Side-chain substitutions in a nanobody designed against muconolactone Delta-isomerase

The target was muconolactone Delta-isomerase: MLFHVKMIVKLPVDMDPGKAFKLKADEKELAQGLMREGKWRRLWRIAGQYANYSVFDVASVQELHDTLMQLPLFPYMEIEVNPLCRHPSSIREDDSWSNLKKAGVRRPINPRHHNYKTRPEP

The starting nanobody, numbered sequentially rather than by an antibody scheme, was: EVQLVESGGGLVQPGGSLTLSCAASGFDFSDYDMAWYRQAPGKKRELVAGVDSYGRTGYMDSVKGRFTISRDNAKNSVYLQMNSLRAEDTAVYYCAAASAHRFLDVYWGQGTLVTVSS

Backbone model:
């Protein structure tokens, strides 16, 4: 199932700098894991905001909810969810949850090739 | 292209001191929070110290009072002064940067090895 998700991040101004950094770093790691699994299919920065538009590809509303709750920044997010279905006028094969990205072993486009060092995975 | 380059790692005796440096490029350094992480063999990478874009600092409990993080925005650099080093401080140390305002905008250096041994 496809879901459009808007996430707006609102961190407290006086949060401990070590805690704030850890939340951001842990968030990126979890998000990249979900992208490699094909569950976090699309991610765009909203220009001028600490926010994103995303498309999730998960089995159910319950799985979407559980996935979003695992994000380290979840307690500090304003989240909007819109369920999606394929538009019959679309000519793109990847507009559905049954496309090659769900079946393939290829990861979402990630600029790993610009960083030749294998990251230490937590 | 974002680059974080650590230096200053090496072999040091217990009770000794060492200064790590990280040179940053490819982003507006003054708008980023900076941190040092470490990863010991067989362990998960852990936060050691952080400094935000306002210069506020935070430390893990085991290094508080022994380690000092600082930044120099004019040199695009962050430093970790490590004093009273212990065998437990042996790890690969990583410089990291996180945007204060951009979702998932987090970068890592390649690491520098610190060995604390007699």
């Amino acid at each position: 199932m496809l879901f459009h998700v808007k996430m707006i991040v609102k961190l407290p101004v006086d949060m401990d700098p070590g805690k704030a950094f850890k939340l951001k770093a842990d968030e990126k790691e979890l998000a990249q894991g979900l992208m490699r699994e094909g569950k976090w299919r699309r991610l765009w920065r909203i220009a001028g905001q600490y926010a994103n538009y995303s498309v999730f590809d998960v089995a159910s509303v319950q799985e979407l909810h559980d996935t979003l709750m695992q994000l380290p920044l979840f307690p500090y997010m304003e989240i909007e969810v819109n369920p999606l279905c394929r538009h019959p006028s679309s000519i793109r094969e990847d507009d559905s949850w049954s496309n090659l990205k769900k079946a393939g072993v290829r990861r979402p486009i990630n600029p790993r090739h610009h960083n030749y060092k294998t990251r230490p995975e937590p | 292209e974002v680059q974080l380059v650590e230096s200053g790692g090496g072999l040091v005796q217990p009770g000794g001191s060492l200064t790590l440096s990280c040179a940053a490029s490819g982003f507006d350094f003054s708008d980023y929070d900076m941190a040092w992480y470490r990863q010991a063999p067989g362990k998960k990478r852990e936060l050691v110290a952080g400094v935000d874009s306002y210069g506020r600092t935070g430390y893990m409990d085991s290094v508080k009072g022994r380690f000092t993080i600082s930044r120099d925005n004019a040199k695009n650099s962050v430093y970790l002064q490590m004093n009273s080093l212990r065998a437990e401080d042996t790890a690969v140390y990583y410089c990291a940067a996180a945007s204060a305002h951009r979702f998932l905008d987090v970068y890592w250096g390649q690491g520098t090895l610190v060995t604390v041994s007699s």

All structures and effects on binding described here were computed, not measured.

1. The first substitution was Asp33→Leu in the nanobody's CDR1, where the aspartate lay against target Phe21 and formed a salt bridge with Lys24. It was predicted to improve binding and was kept. Leucine contacted target Ala20, Phe21 and Lys24, suggesting that nonpolar coverage of this helix was worth more than the charge pair. Binder Arg56 also gained contact with target Asp14 and Pro17, and binder Ala100 a backbone hydrogen bond to Lys24.

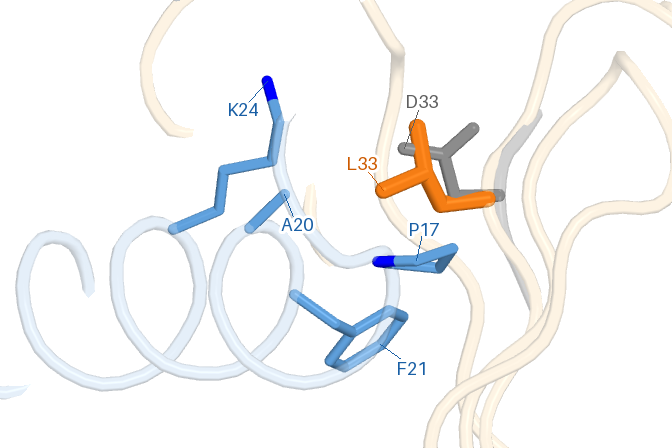
Asp33→Leu, with the old side chain in gray, the new one in orange, and target Pro17, Ala20, Phe21 and Lys24 in blue. The close-ups each come from a single predicted structure, whose polar contacts are dashed; some don't hold up in repeat predictions, and the text doesn't count them.

2. Val51→Tyr enlarged a CDR2 residue that only grazed target Pro17. The variant was far inferior by the score and was dropped. It could not be placed reliably on the target, possibly because the aromatic ring needed more room than the site offered.

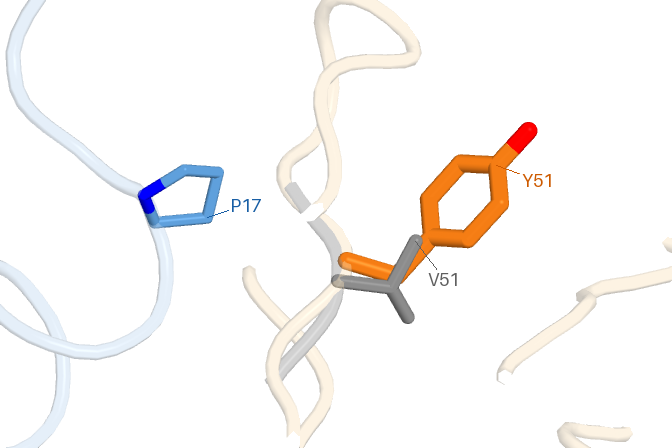
Val51→Tyr beside target Pro17.

3. In CDR3, His101→Tyr replaced a ring in marginal contact with target Gln49 and Tyr50. Predicted binding was essentially unchanged, and histidine stayed. Tyrosine touched the same loop just as lightly, apparently adding little in this setting.

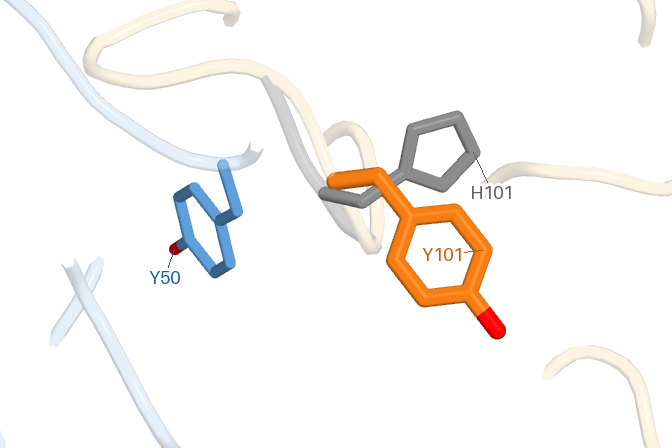
His101→Tyr with target Tyr50.

4. Ser99→Ala removed the hydroxyl from a CDR3 residue that made a backbone hydrogen bond to target Lys24. It was predicted to impair binding and was not adopted at this step. Alanine kept the bond, so the contacts did not explain the decline.

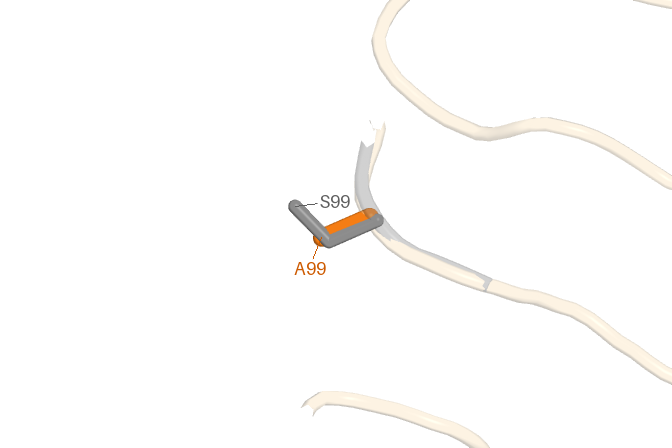
Ser99→Ala, with no target residue near enough to be drawn.

5. Val106→Glu altered a CDR3 residue that rested on target Lys24, Ala25 and Lys28, with a backbone hydrogen bond to the last. The result was far inferior by the score to the best design so far, and valine remained. No dependable binding arrangement emerged. Although two lysines might seem to invite an acid, their hydrocarbon stems and Ala25 probably formed a surface better suited to a nonpolar group.

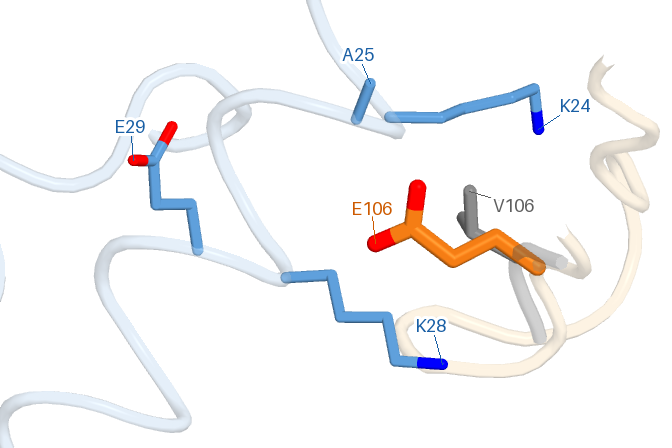
Val106→Glu, overlaid on the earlier design's pose, with target Lys24, Ala25, Lys28 and Glu29.

6. Val106→Gln exchanged the same valine, seated on target Lys24, Ala25 and Lys28, for a neutral amide. It was predicted to impair binding greatly and was discarded. The complex was again uncertain, so charge alone could not account for both results. Loss of a compact, branched hydrophobic side chain was the likelier shared cause.

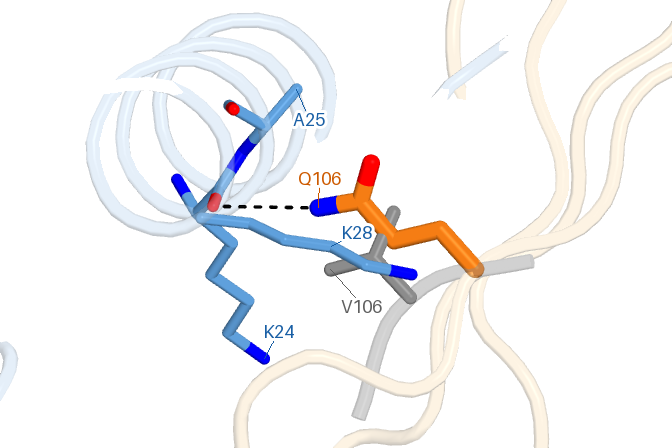
Val106→Gln with target Lys24, Ala25 and Lys28.

7. Arg102→Leu + Asp105→Asn removed two charges from CDR3. The arginine lay against target Arg45 despite their like charges, while the aspartate scarcely reached it. The pair proved far inferior by the score and was rejected. With no reliable model of the complex, neither substitution could be singled out, but any relief of repulsion was apparently outweighed.

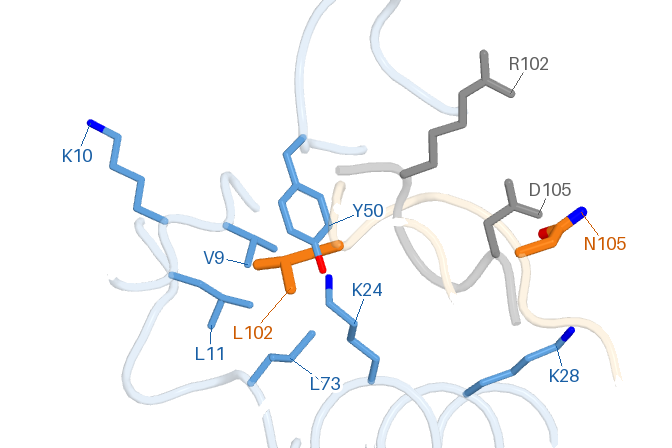
Arg102→Leu + Asp105→Asn, overlaid on the earlier design's pose, with target residues including Val9, Lys24, Lys28 and Tyr50.

8. Ser53→Ile changed a CDR2 residue that had no persistent contact with the target. It was predicted to improve binding and joined Leu33 in the best design so far. Isoleucine made no lasting contact either, while binder Arg56 lost its packing against target Pro17, and binder Leu104 against target Leu43. The contacts left the gain unexplained, although an effect on loop shape was possible.

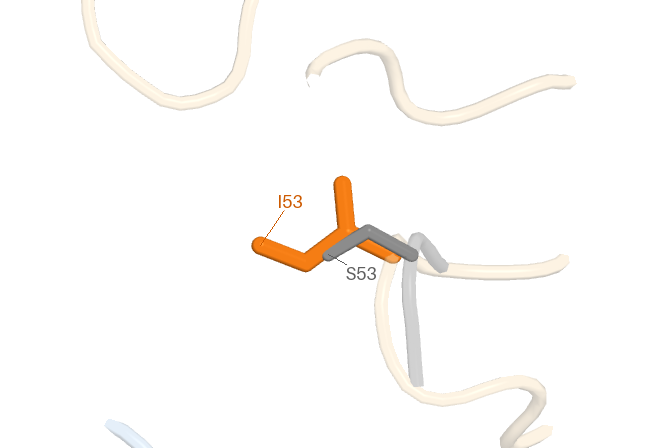
Ser53→Ile, with no target residue within drawing distance.

9. The next step combined Gly58→Met + Phe103→Leu. The CDR2 glycine skimmed target Asp16 and Pro17, whereas the CDR3 phenylalanine occupied a pocket of target Val9, Glu27, Trp40, Leu43, Tyr50, Asn52, Leu73 and Met77. The variant was predicted to impair binding severely and was set aside. Its position on the target was unresolved. Leucine may have underfilled the pocket, or methionine crowded its neighbours, but the two effects were not separated.

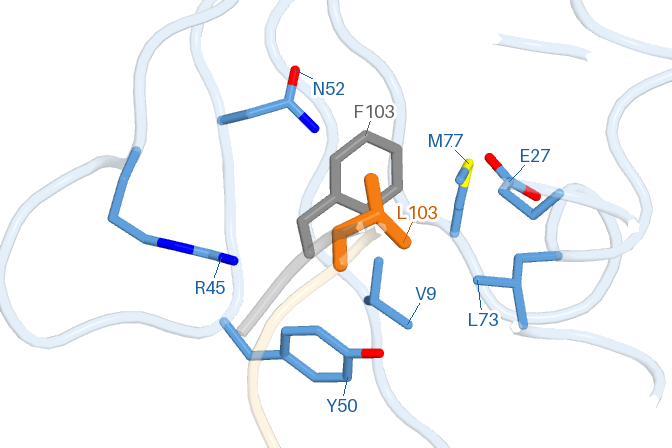
Phe103→Leu among target Val9, Glu27, Arg45, Tyr50, Asn52, Leu73 and Met77.

10. Ser99→Ala + His101→Tyr paired two substitutions tried singly before. The serine had its backbone hydrogen bond to target Lys24, and the histidine lightly touched target Gln49 and Tyr50. The combination was superior by the score, and both were carried forward. Alanine preserved the bond, and tyrosine now packed against target Tyr50. That aromatic contact may have helped, but neither substitution had been beneficial alone, so the gain seemed to depend on their pairing or on the newly present Ile53.

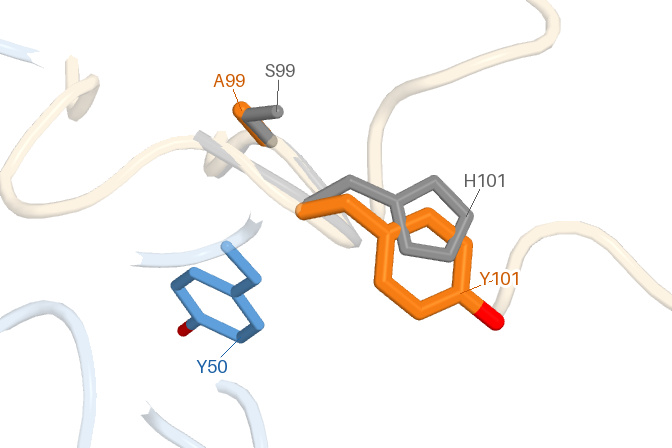
Ser99→Ala + His101→Tyr with target Tyr50.

11. Phe103→Trp enlarged the ring in the pocket lined by target Val9, Trp40, Leu73 and their neighbours. The design was far inferior by the score, and phenylalanine was retained. Tryptophan kept most contacts, reached target Met7 and hydrogen-bonded to Glu27, but lost Leu73. The bulkier indole probably fitted the pocket less well, at a cost the new bond did not repay.

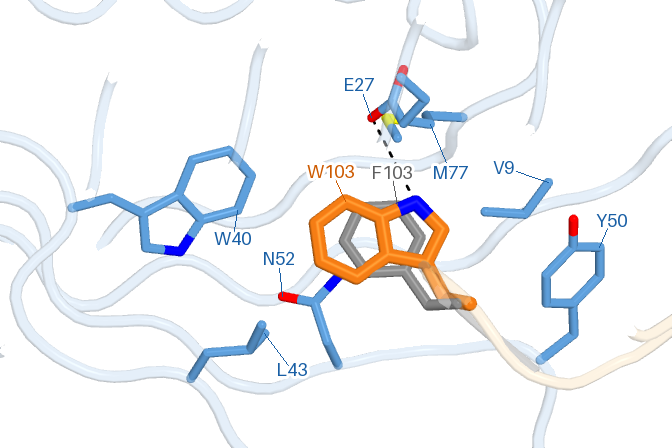
Phe103→Trp among target Val9, Glu27, Trp40, Leu43, Tyr50, Asn52 and Met77.

12. Ala97→Arg + Asp105→Thr replaced a CDR3 alanine at the edge of target Phe21 and an aspartate that by now formed a salt bridge with target Arg45. Together they were predicted to impair binding sharply, and neither was kept. No trustworthy pose was obtained. Loss of the acid, shared with step 7, was a plausible cause, as was arginine's bulk, but neither was tested alone.

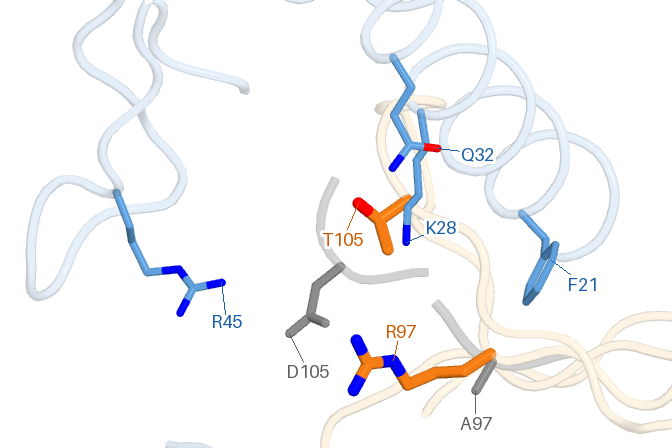
Ala97→Arg + Asp105→Thr, overlaid on the earlier design's pose, with target Phe21, Lys28, Gln32 and Arg45.

13. Arg56→Leu replaced the CDR2 side chain that hydrogen-bonded to the backbone of target Val13. By the score it was far inferior, so arginine stayed. Leucine lay against target Asp14 and Pro17, and binder Trp108 gained contact with target Phe21, but the hydrogen bond was gone. This target loop appeared to need a donor more than extra nonpolar packing.

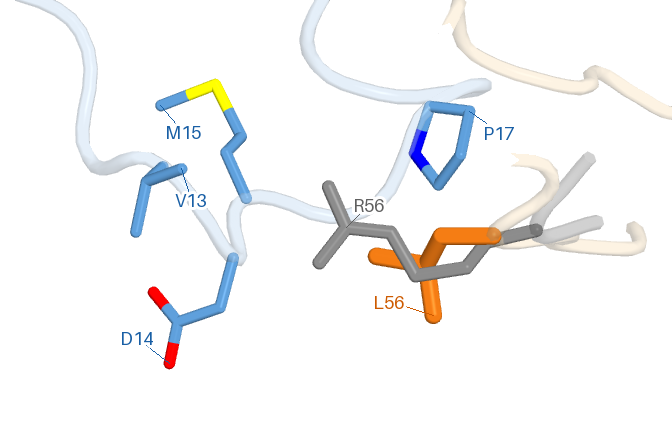
Arg56→Leu with target Val13, Asp14, Met15 and Pro17.

14. Val51→Tyr was tried again, now alongside Ile53, Ala99 and Tyr101, with the valine still only brushing target Pro17. It was predicted to impair binding greatly and was dropped. Once more the nanobody had no well-defined placement, suggesting that the intervening substitutions had made no room for the ring.

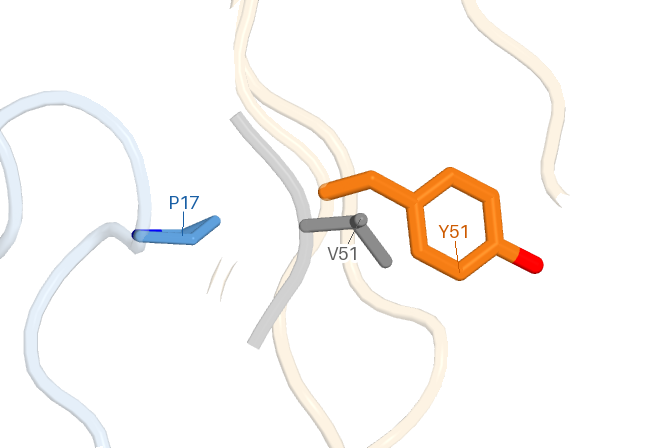
Val51→Tyr near target Pro17.

15. Leu104→Phe changed a CDR3 residue that at this stage contacted target Glu27, Lys28, Ala31 and Leu43. The variant was far inferior by the score and was not kept. The ring additionally reached target Met35 and Trp40, and a backbone hydrogen bond formed with Lys28. However, binder Phe103 lost target Glu27, Trp40 and Leu43 while gaining target Ala51, implying that its larger neighbour had shifted it within the pocket.

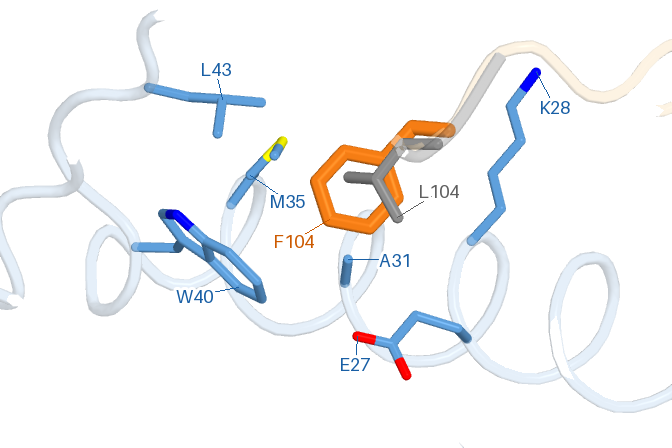
Leu104→Phe with target Glu27, Lys28, Ala31, Met35, Trp40 and Leu43.

16. Ala97→Gly removed the methyl group from a residue that hardly met target Phe21. Predicted binding stayed about level, and alanine was retained. Glycine made the same faint contact, so the methyl probably contributed little.

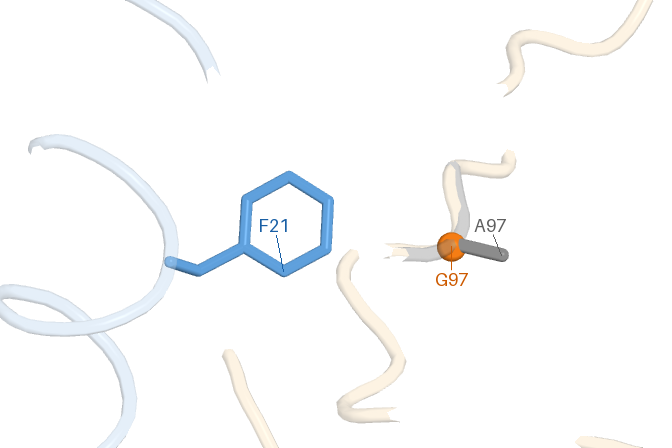
Ala97→Gly beside target Phe21.

The best design overall came from step 10 and carried Asp33→Leu + Ser53→Ile + Ser99→Ala + His101→Tyr. It was far superior to the start by the score, and its interface was modelled with confidence.

Its sequence was: EVQLVESGGGLVQPGGSLTLSCAASGFDFSDYLMAWYRQAPGKKRELVAGVDIYGRTGYMDSVKGRFTISRDNAKNSVYLQMNSLRAEDTAVYYCAAAAAYRFLDVYWGQGTLVTVSS

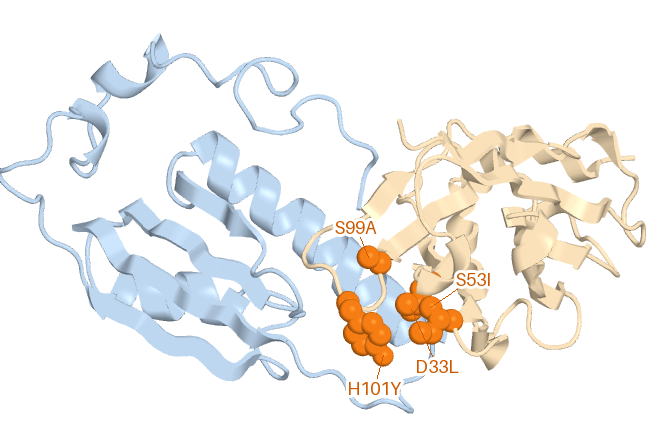
The whole final complex, with the target in pale blue, the nanobody in pale orange, and side chains that differ from the start as orange spheres.

Taken together, the predictions favored closely fitted nonpolar side chains in the binder's CDR3: phenylalanine at 103 in the target pocket, leucine at 104 beside it, and valine at 106 against target Lys24, Ala25 and Lys28. Around target Phe21, which binder Ala35, Tyr37, Ala96 and Ala98 also covered, they preferred leucine to aspartate at 33. Polar support came from binder Arg56, bonded to the target backbone, and possibly from Asp105, paired with target Arg45. Binder Ile53 was favored without steady contact, and Ala99 and Tyr101 only when added together in its presence. The predictions argued against larger rings at 103 or 104, tyrosine at 51, long polar side chains at 106, and trading the donor at 56 for leucine. New contacts were a poor guide whenever they came at the expense of the pocket fit or that hydrogen bond.